Interviewer: Which surface does this nanobody cover on its target, a ferredoxin from Actinomycetes?

The target sequence: MKISVDNDQCAGNGSCFEVDPELFPLDDEGYSEVGQGREVPAGKEDVAQEGVDACPMAALFVEPE

The starting nanobody: EVQLVESGGGLVQPGGSLTLSCAASGFTVSTGKMAWYRQAPGKKRELVAGINDRGVSDYMDSVKGRFTISRDNAKNSVYLQMNSLRAEDTAVYYCAARLTVGDREPYWGQGTLVTVSS

Here is the predicted structure of the unmutated complex.
């Protein structure tokens, strides 16, 4: 599973970071540092989906396989 | 069939207020993520405000404090209250819905025109 962020939609809410700070890192201004095509470790797929779902601005996406 | 129908656009003076409505059909608004986008002439469509399935909302900085997104589950509708309108808020406003976690492409409405001018 891979996840990506559209930083133009990220408003610095931090909802994803609160779910899992390692999978959803933030920069010093509170914006996502997930990047593009970030690998989700085996066993963290449910946490990744929870973090993606938490964002009210839908800035995070699950890449198609 | 998923449909989104925006209404409430019009001509308003700077400093004025306007409420946009988005009537949804084919799905329940409380089960998805709803958003408002806008597109000014010659510009890219940009996100304005979003609300998730738990009712948590957020806004882009350009409208924060002036716009409020809300949801009425009984009417299966989403609203955008726009206050302290400025000329730069002039755009076609679109309702968008994402029904599946992590989907990049939303369903789009047809848009409603808001013009802020003296």
């Amino acid at each position: 599973m891979k996840i990506s962020v559209d930083n133009d939609q990220c408003a610095g809410n931090g909802s994803c970071f609160e779910v899992d700070p390692e999978l959803f890192p933030l920069d010093d201004e509170g914006y996502s540092e997930v990047g593009q095509g970030r690998e989700v470790p085996a066993g963290k797929e449910d946490v990744a989906q929870e973090g993606v779902d938490a964002c009210p601005m839908a800035a995070l996406f699950v890449e198609p396989e | 069939e998923v449909q989104l129908v925006e209404s409430g656009g019009g001509l308003v003076q700077p400093g004025g207020s306007l409420t946009l409505s988005c009537a949804a059909s084919g799905f329940t608004v409380s089960t998805g993520k709803m958003a408002w986008y806008r597109q000014a002439p010659g510009k890219k469509r940009e996100l304005v405000a979003g609300i998730n399935d738990r009712g948590v909302s957020d806004y882009m900085d350009s409208v924060k404090g002036r716009f409020t997104i809300s949801r009425d589950n009984a009417k299966n509708s989403v609203y955008l209250q726009m206050n302290s309108l400025r000329a730069e808020d002039t755009a076609v406003y679109y309702c968008a819905a994402r029904l599946t976690v992590g989907d990049r492409e939303p369903y789009w409405g047809q848009g409603t025109l808001v013009t802020v001018s003296s």

Designer: It covers the target loop carrying Pro56, Met57 and Ala58, the helix before it with Val52 and Asp53, the strand after it with Phe61 and Val62, and nearby Gln9. Numbering is sequential along each chain, without an antibody scheme. The structures are computed, and every change in binding is a model's judgement of the interface rather than a measurement.

Interviewer: What comes of changing arginine 104 to tryptophan in the binder's CDR3?

Designer: That is expected to hurt. Arg104 lies against target Phe61 and forms a salt bridge with Glu63, while the tryptophan candidate has no reliable placement. An aromatic ring probably cannot replace the charge.

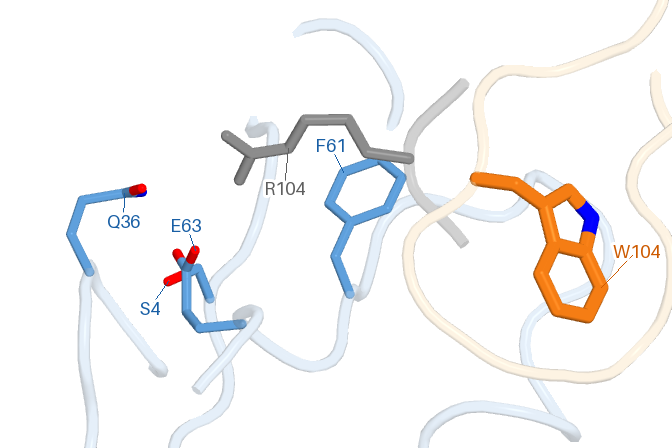
Arginine 104 to tryptophan, overlaid on the earlier pose, with the old side chain gray, the new one orange and target residues, including Phe61 and Glu63, blue. The close-ups each come from a single predicted structure, whose polar contacts are dashed; a bond that most other predictions lack is treated as absent in the text.

Interviewer: And aspartate 53 to lysine, in CDR2?

Designer: This candidate is expected to be a stronger binder. The binder's aspartate sits near the target's own Asp53, so two negative charges face each other. Lysine turns that likely repulsion into a salt bridge. Although binder Val56 loses its packing against target Pro56, the edit is carried forward.

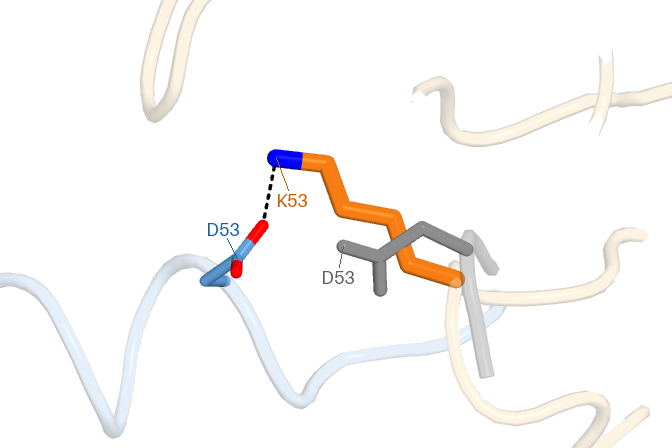
Aspartate 53 to lysine, beside target Asp53.

Interviewer: How does aspartate 58 to serine fare, also in CDR2?

Designer: It is expected to hurt badly. In the best design so far, Asp58 hydrogen-bonds to target Asn13 and rests against Pro56 and Met57. Serine may be too short to reach, and the model finds no convincing complex.

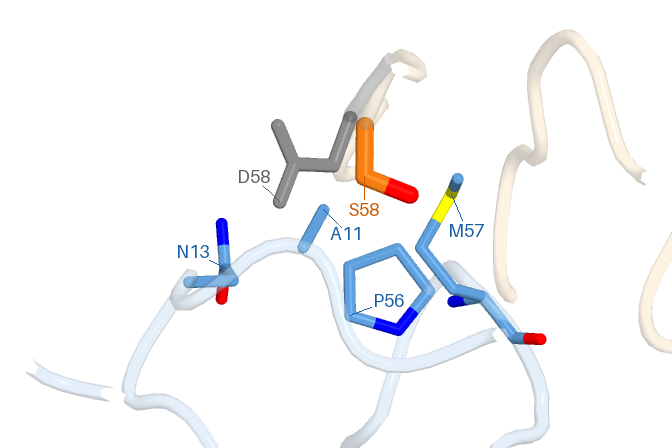
Aspartate 58 to serine, overlaid on the earlier pose near target Asn13, Pro56 and Met57.

Interviewer: What about valine 101 to arginine in CDR3?

Designer: A much weaker binder is expected. Val101 nestles against Gln49, Val52 and Asp53 of the target helix. With arginine the docking becomes uncertain, suggesting that a long, charged chain fits poorly where a compact, nonpolar one sits.

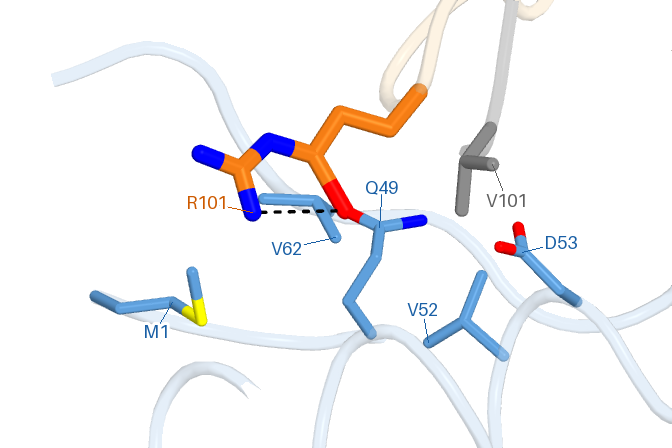
Valine 101 to arginine, with target Gln49, Val52, Asp53 and Val62.

Interviewer: Suppose the edit is aspartate 58 to threonine?

Designer: That is expected to hurt greatly, and no dependable pose emerges. Like serine, threonine offers a hydroxyl, which apparently cannot stand in for the carboxylate next to target Asn13.

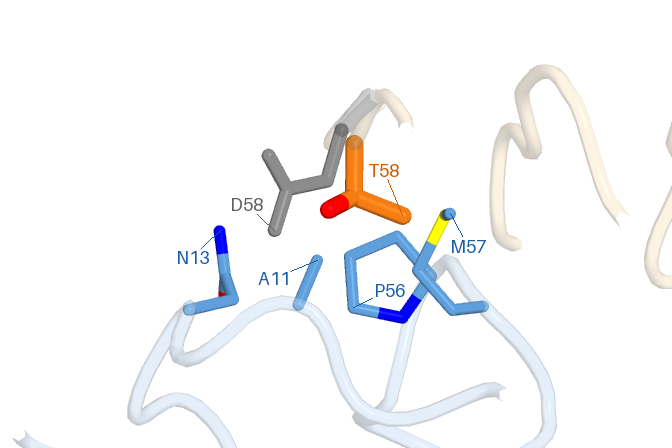
Aspartate 58 to threonine, overlaid on the earlier pose near target Asn13, Pro56 and Met57.

Interviewer: And arginine 104 to histidine?

Designer: This candidate is expected to be a far weaker binder, and the model cannot place it with confidence. Histidine is shorter and mostly neutral, so it is probably a poor partner for target Glu63.

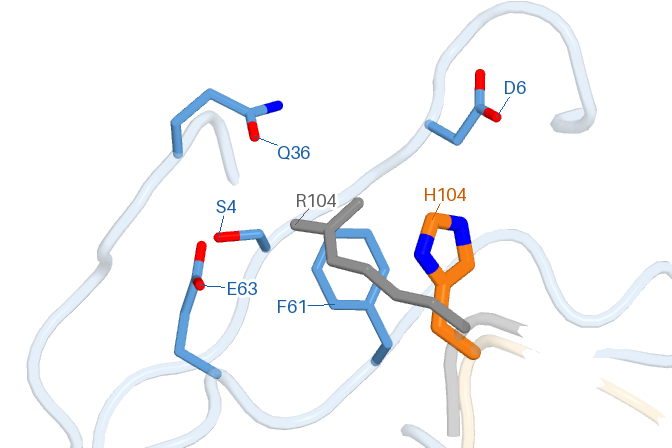
Arginine 104 to histidine, with target Asp6, Phe61 and Glu63.

Interviewer: What does tyrosine 59 to arginine do in CDR2?

Designer: It is expected to help, and it joins Lys53 in the best design so far. Either side chain only grazes target Ala11 and Met57, so direct contacts don't explain the gain. Elsewhere, binder Met60 now meets target Gln9 and binder Asp61 hydrogen-bonds to target Tyr31, while binder Asp58 loses its packing against target Asn13 and Pro56. The benefit may be indirect.

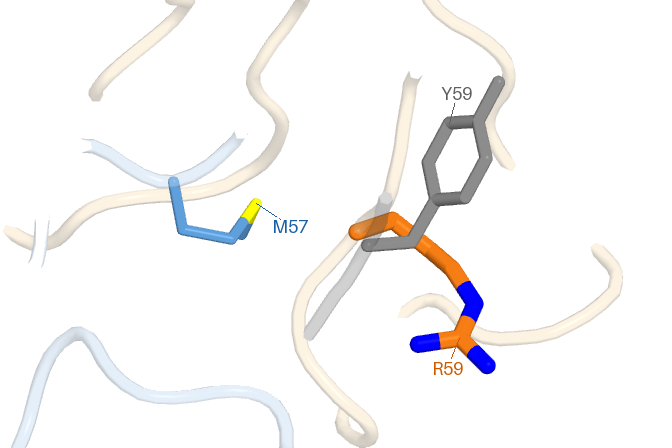
Tyrosine 59 to arginine, near target Met57.

Interviewer: In the same loop, what about valine 56 to tyrosine?

Designer: It is expected to hurt considerably. Val56 just brushes target Asn13, Ser15 and Pro56, and tyrosine brushes only Pro56. Such faint contacts leave the size of the loss unexplained.

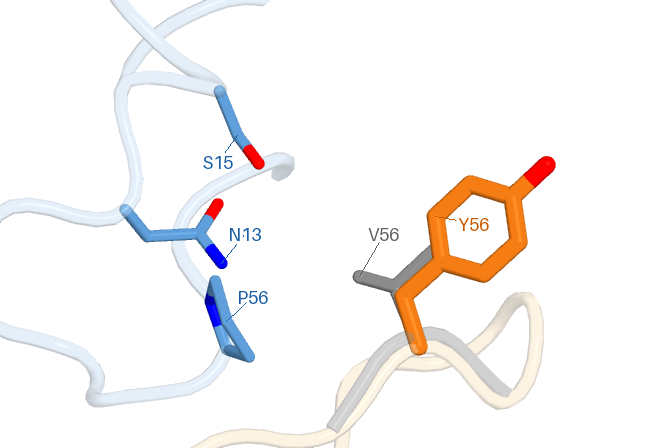
Valine 56 to tyrosine, with target Asn13, Ser15 and Pro56.

Interviewer: How does aspartate 103 to valine turn out, in CDR3?

Designer: A weaker binder is expected. Both residues make only glancing contact with target Phe61. Binder Asp58 regains its packing against target Pro56 and binder Met60 loses target Gln9, but neither shift gives a clear cause.

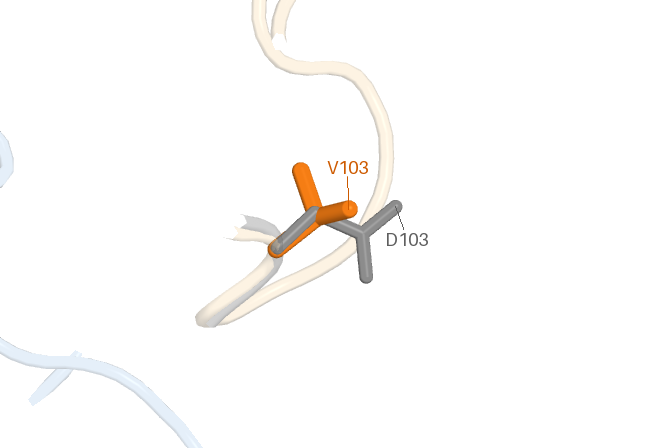
Aspartate 103 to valine, with no target residue close enough to draw.

Interviewer: What happens with arginine 104 to histidine now that Arg59 is present?

Designer: Again it is expected to hurt severely. Histidine keeps the contact with target Phe61, but the salt bridge to Glu63 goes, as does the backbone hydrogen bond between binder Gly102 and target Val62. Packing alone seems insufficient here.

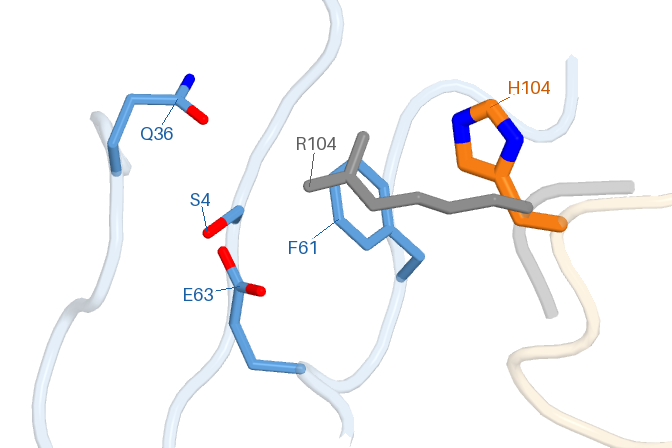
Arginine 104 to histidine, with target Phe61 and Glu63.

Interviewer: And asparagine 52 to methionine, in CDR2?

Designer: That candidate is expected to be a much weaker binder. Asn52 hydrogen-bonds to the backbone of target Ala54 and leans on Pro56. Methionine's side chain cannot donate that bond, which may be why no trustworthy arrangement appears.

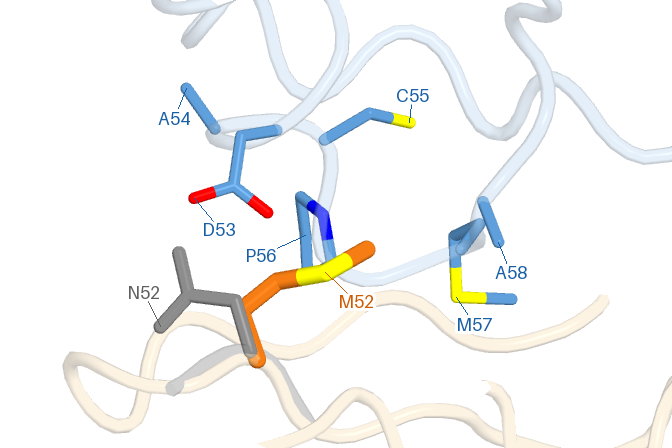
Asparagine 52 to methionine, overlaid on the earlier pose near target Ala54 and Pro56.

Interviewer: What follows from lysine 53 to tyrosine?

Designer: It is expected to hurt a great deal. Tyrosine still touches target Asp53 but forms no salt bridge. Binder Asp58 gains packing against target Asn13, yet binder Tyr37, Val101 and Gly102 lose their links to target Gln9, Val52 and Val62, respectively. The ring may be nudging the whole interface.

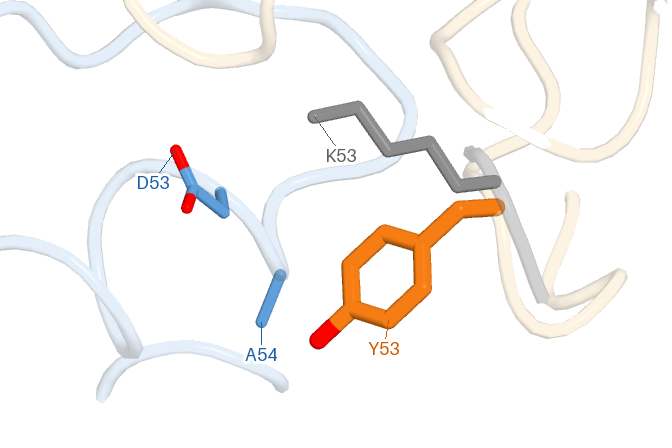
Lysine 53 to tyrosine, with target Asp53 and Ala54.

Interviewer: How about valine 56 to histidine?

Designer: A far weaker binder is expected, with no settled position on the target. Together with the tyrosine result, this hints that rings fit poorly near target Pro56, though valine's light contacts offer little evidence.

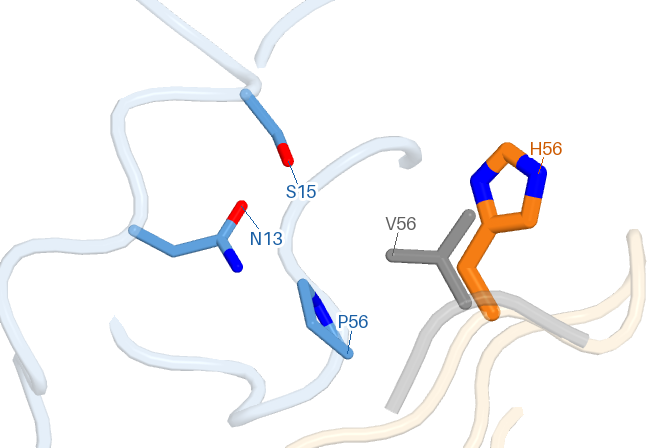
Valine 56 to histidine, with target Asn13, Ser15 and Pro56.

Interviewer: And lysine 53 to asparagine?

Designer: This edit is expected to hurt. Asparagine makes no lasting contact with the target. Binder Asn52 loses target Pro56 and binder Gly102 loses target Val62, though binder Asp58 gains packing against target Asn13. Both neutral replacements fall short of lysine, which points to the value of its charge.

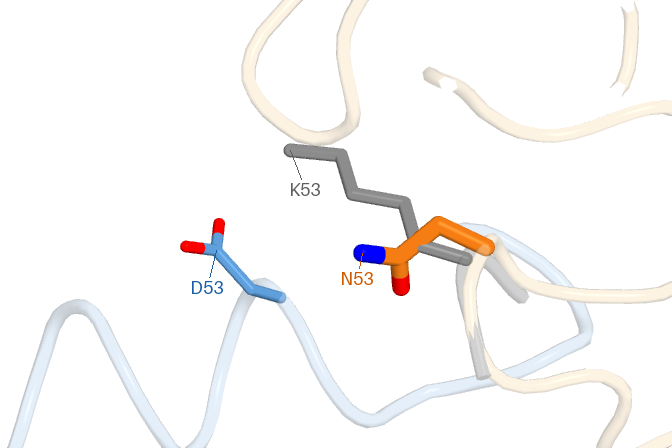
Lysine 53 to asparagine, beside target Asp53.

Interviewer: In CDR3, what does arginine 98 to leucine do?

Designer: It is expected to hurt sharply. Arg98 sits against target Ala58, and with leucine the predicted complex is unreliable. That contact alone doesn't explain it, but arginine's reach or polarity may matter.

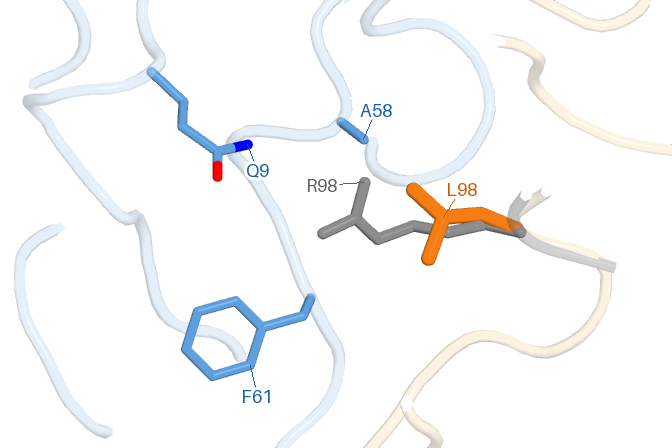
Arginine 98 to leucine, with target Gln9, Ala58 and Phe61.

Interviewer: What about aspartate 58 to glutamine?

Designer: The candidate is expected to be a much weaker binder. Asp58 bonds to target Asn13 and touches Met57, whereas glutamine yields no credible docking. Three neutral polar substitutes now fare alike, so the site seems to need aspartate's charge, its shape or both.

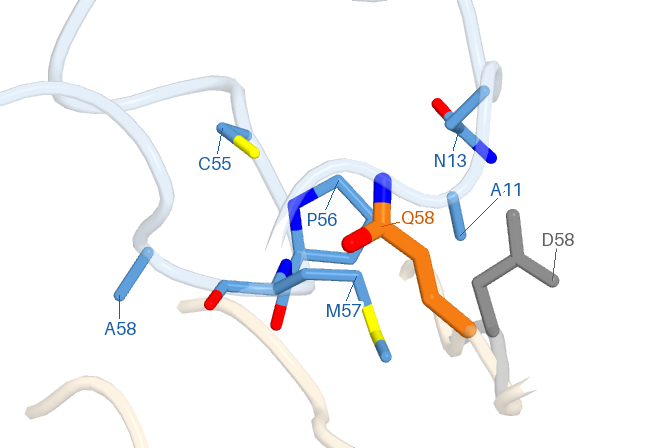
Aspartate 58 to glutamine, overlaid on the earlier pose near target Asn13, Pro56 and Met57.

Interviewer: And asparagine 52 to isoleucine?

Designer: That is expected to hurt heavily, leaving the pose in doubt. As with methionine, a nonpolar side chain cannot bond to the backbone of target Ala54, a plausible shared cause.

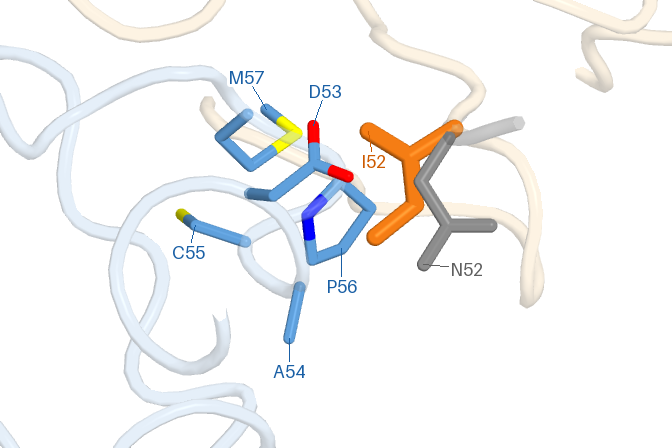
Asparagine 52 to isoleucine, overlaid on the earlier pose near target Ala54 and Pro56.

Interviewer: How does glycine 50 to tyrosine fare, in CDR2?

Designer: A far weaker binder is expected. Gly50 skims target Pro56 and Met57, and with tyrosine the model cannot seat the binder convincingly. The ring probably takes up room that the target loop needs.

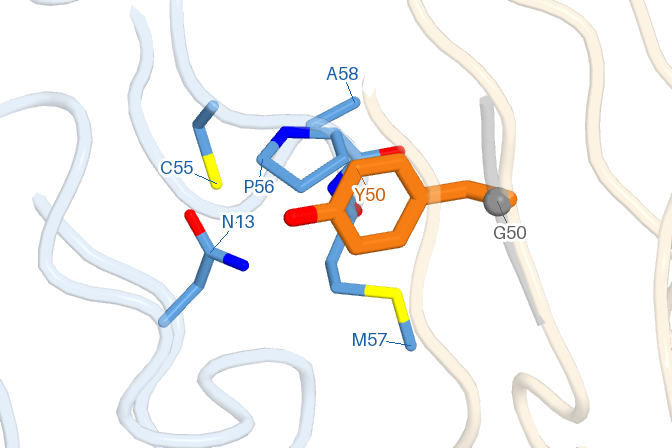
Glycine 50 to tyrosine, overlaid on the earlier pose near target Pro56 and Met57.

Interviewer: And glycine 102 to tyrosine, in CDR3?

Designer: This is expected to help greatly, and the edit is kept. Gly102 makes a backbone hydrogen bond with target Val62. Tyrosine packs against that valine instead, while binder Val101 takes over the backbone bonding, so the gain plausibly comes from covering more nonpolar surface while still holding the strand.

Elsewhere, binder Lys33 trades hydrogen bonds to the backbone of target Asp53 and Cys55 for a salt bridge with that aspartate. Target Pro56 gains contact with binder Asp58 and loses it with binder Asn52.

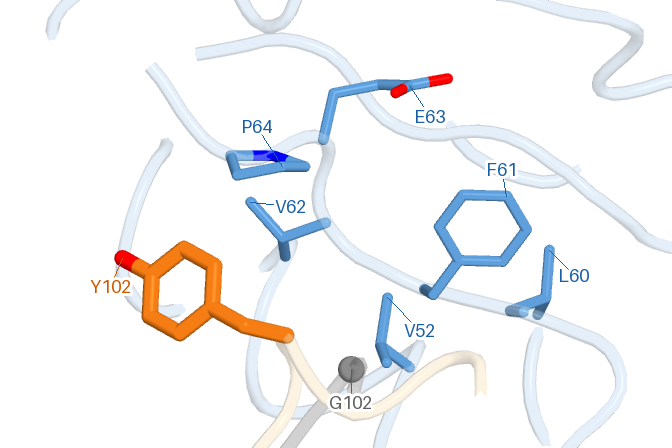
Glycine 102 to tyrosine, with target Val52, Phe61, Val62 and Pro64.

Interviewer: Which design is best overall?

Designer: The one combining aspartate 53 to lysine, tyrosine 59 to arginine and glycine 102 to tyrosine. It is expected to be a much stronger binder than the start, and its interface is predicted with confidence.

Its sequence: EVQLVESGGGLVQPGGSLTLSCAASGFTVSTGKMAWYRQAPGKKRELVAGINKRGVSDRMDSVKGRFTISRDNAKNSVYLQMNSLRAEDTAVYYCAARLTVYDREPYWGQGTLVTVSS

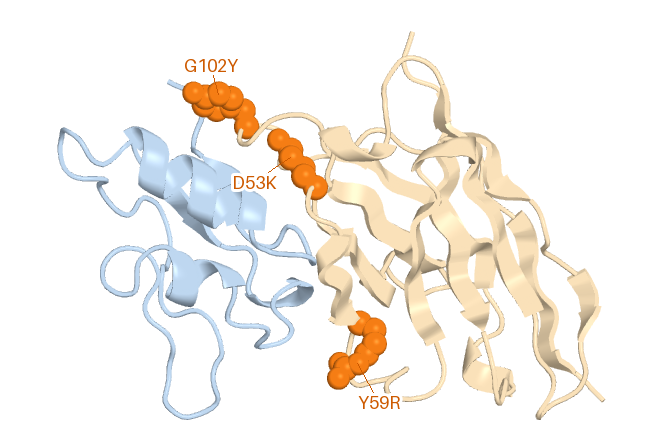
The whole final complex, with the target pale blue, the binder pale orange and the side chains that differ from the start as orange spheres.

Interviewer: So what does this target want from a binder?

Designer: The predictions favor positive charges facing its acidic residues. Binder Lys33 and Lys53 pair with target Asp53, and binder Arg104 lies on target Phe61 while pairing with Glu63 or, in the final design, Asp6. They also favor nonpolar cover around target Val52 and Val62, from the binder's compact Val101 and aromatic Tyr102.

Around the target loop, they favor specific polar groups: binder Asn52 for the backbone of target Ala54, binder Asp58 for target Asn13, and binder Arg98, which in the final design bonds to target Gln9. Arginine is preferred to tyrosine at binder position 59, perhaps indirectly.

On the binder, the predictions argue against an acidic or neutral residue at 53, giving up the charged side chains at 58, 98 or 104, nonpolar replacements at 52, arginine at 101, and rings at 50 or 56.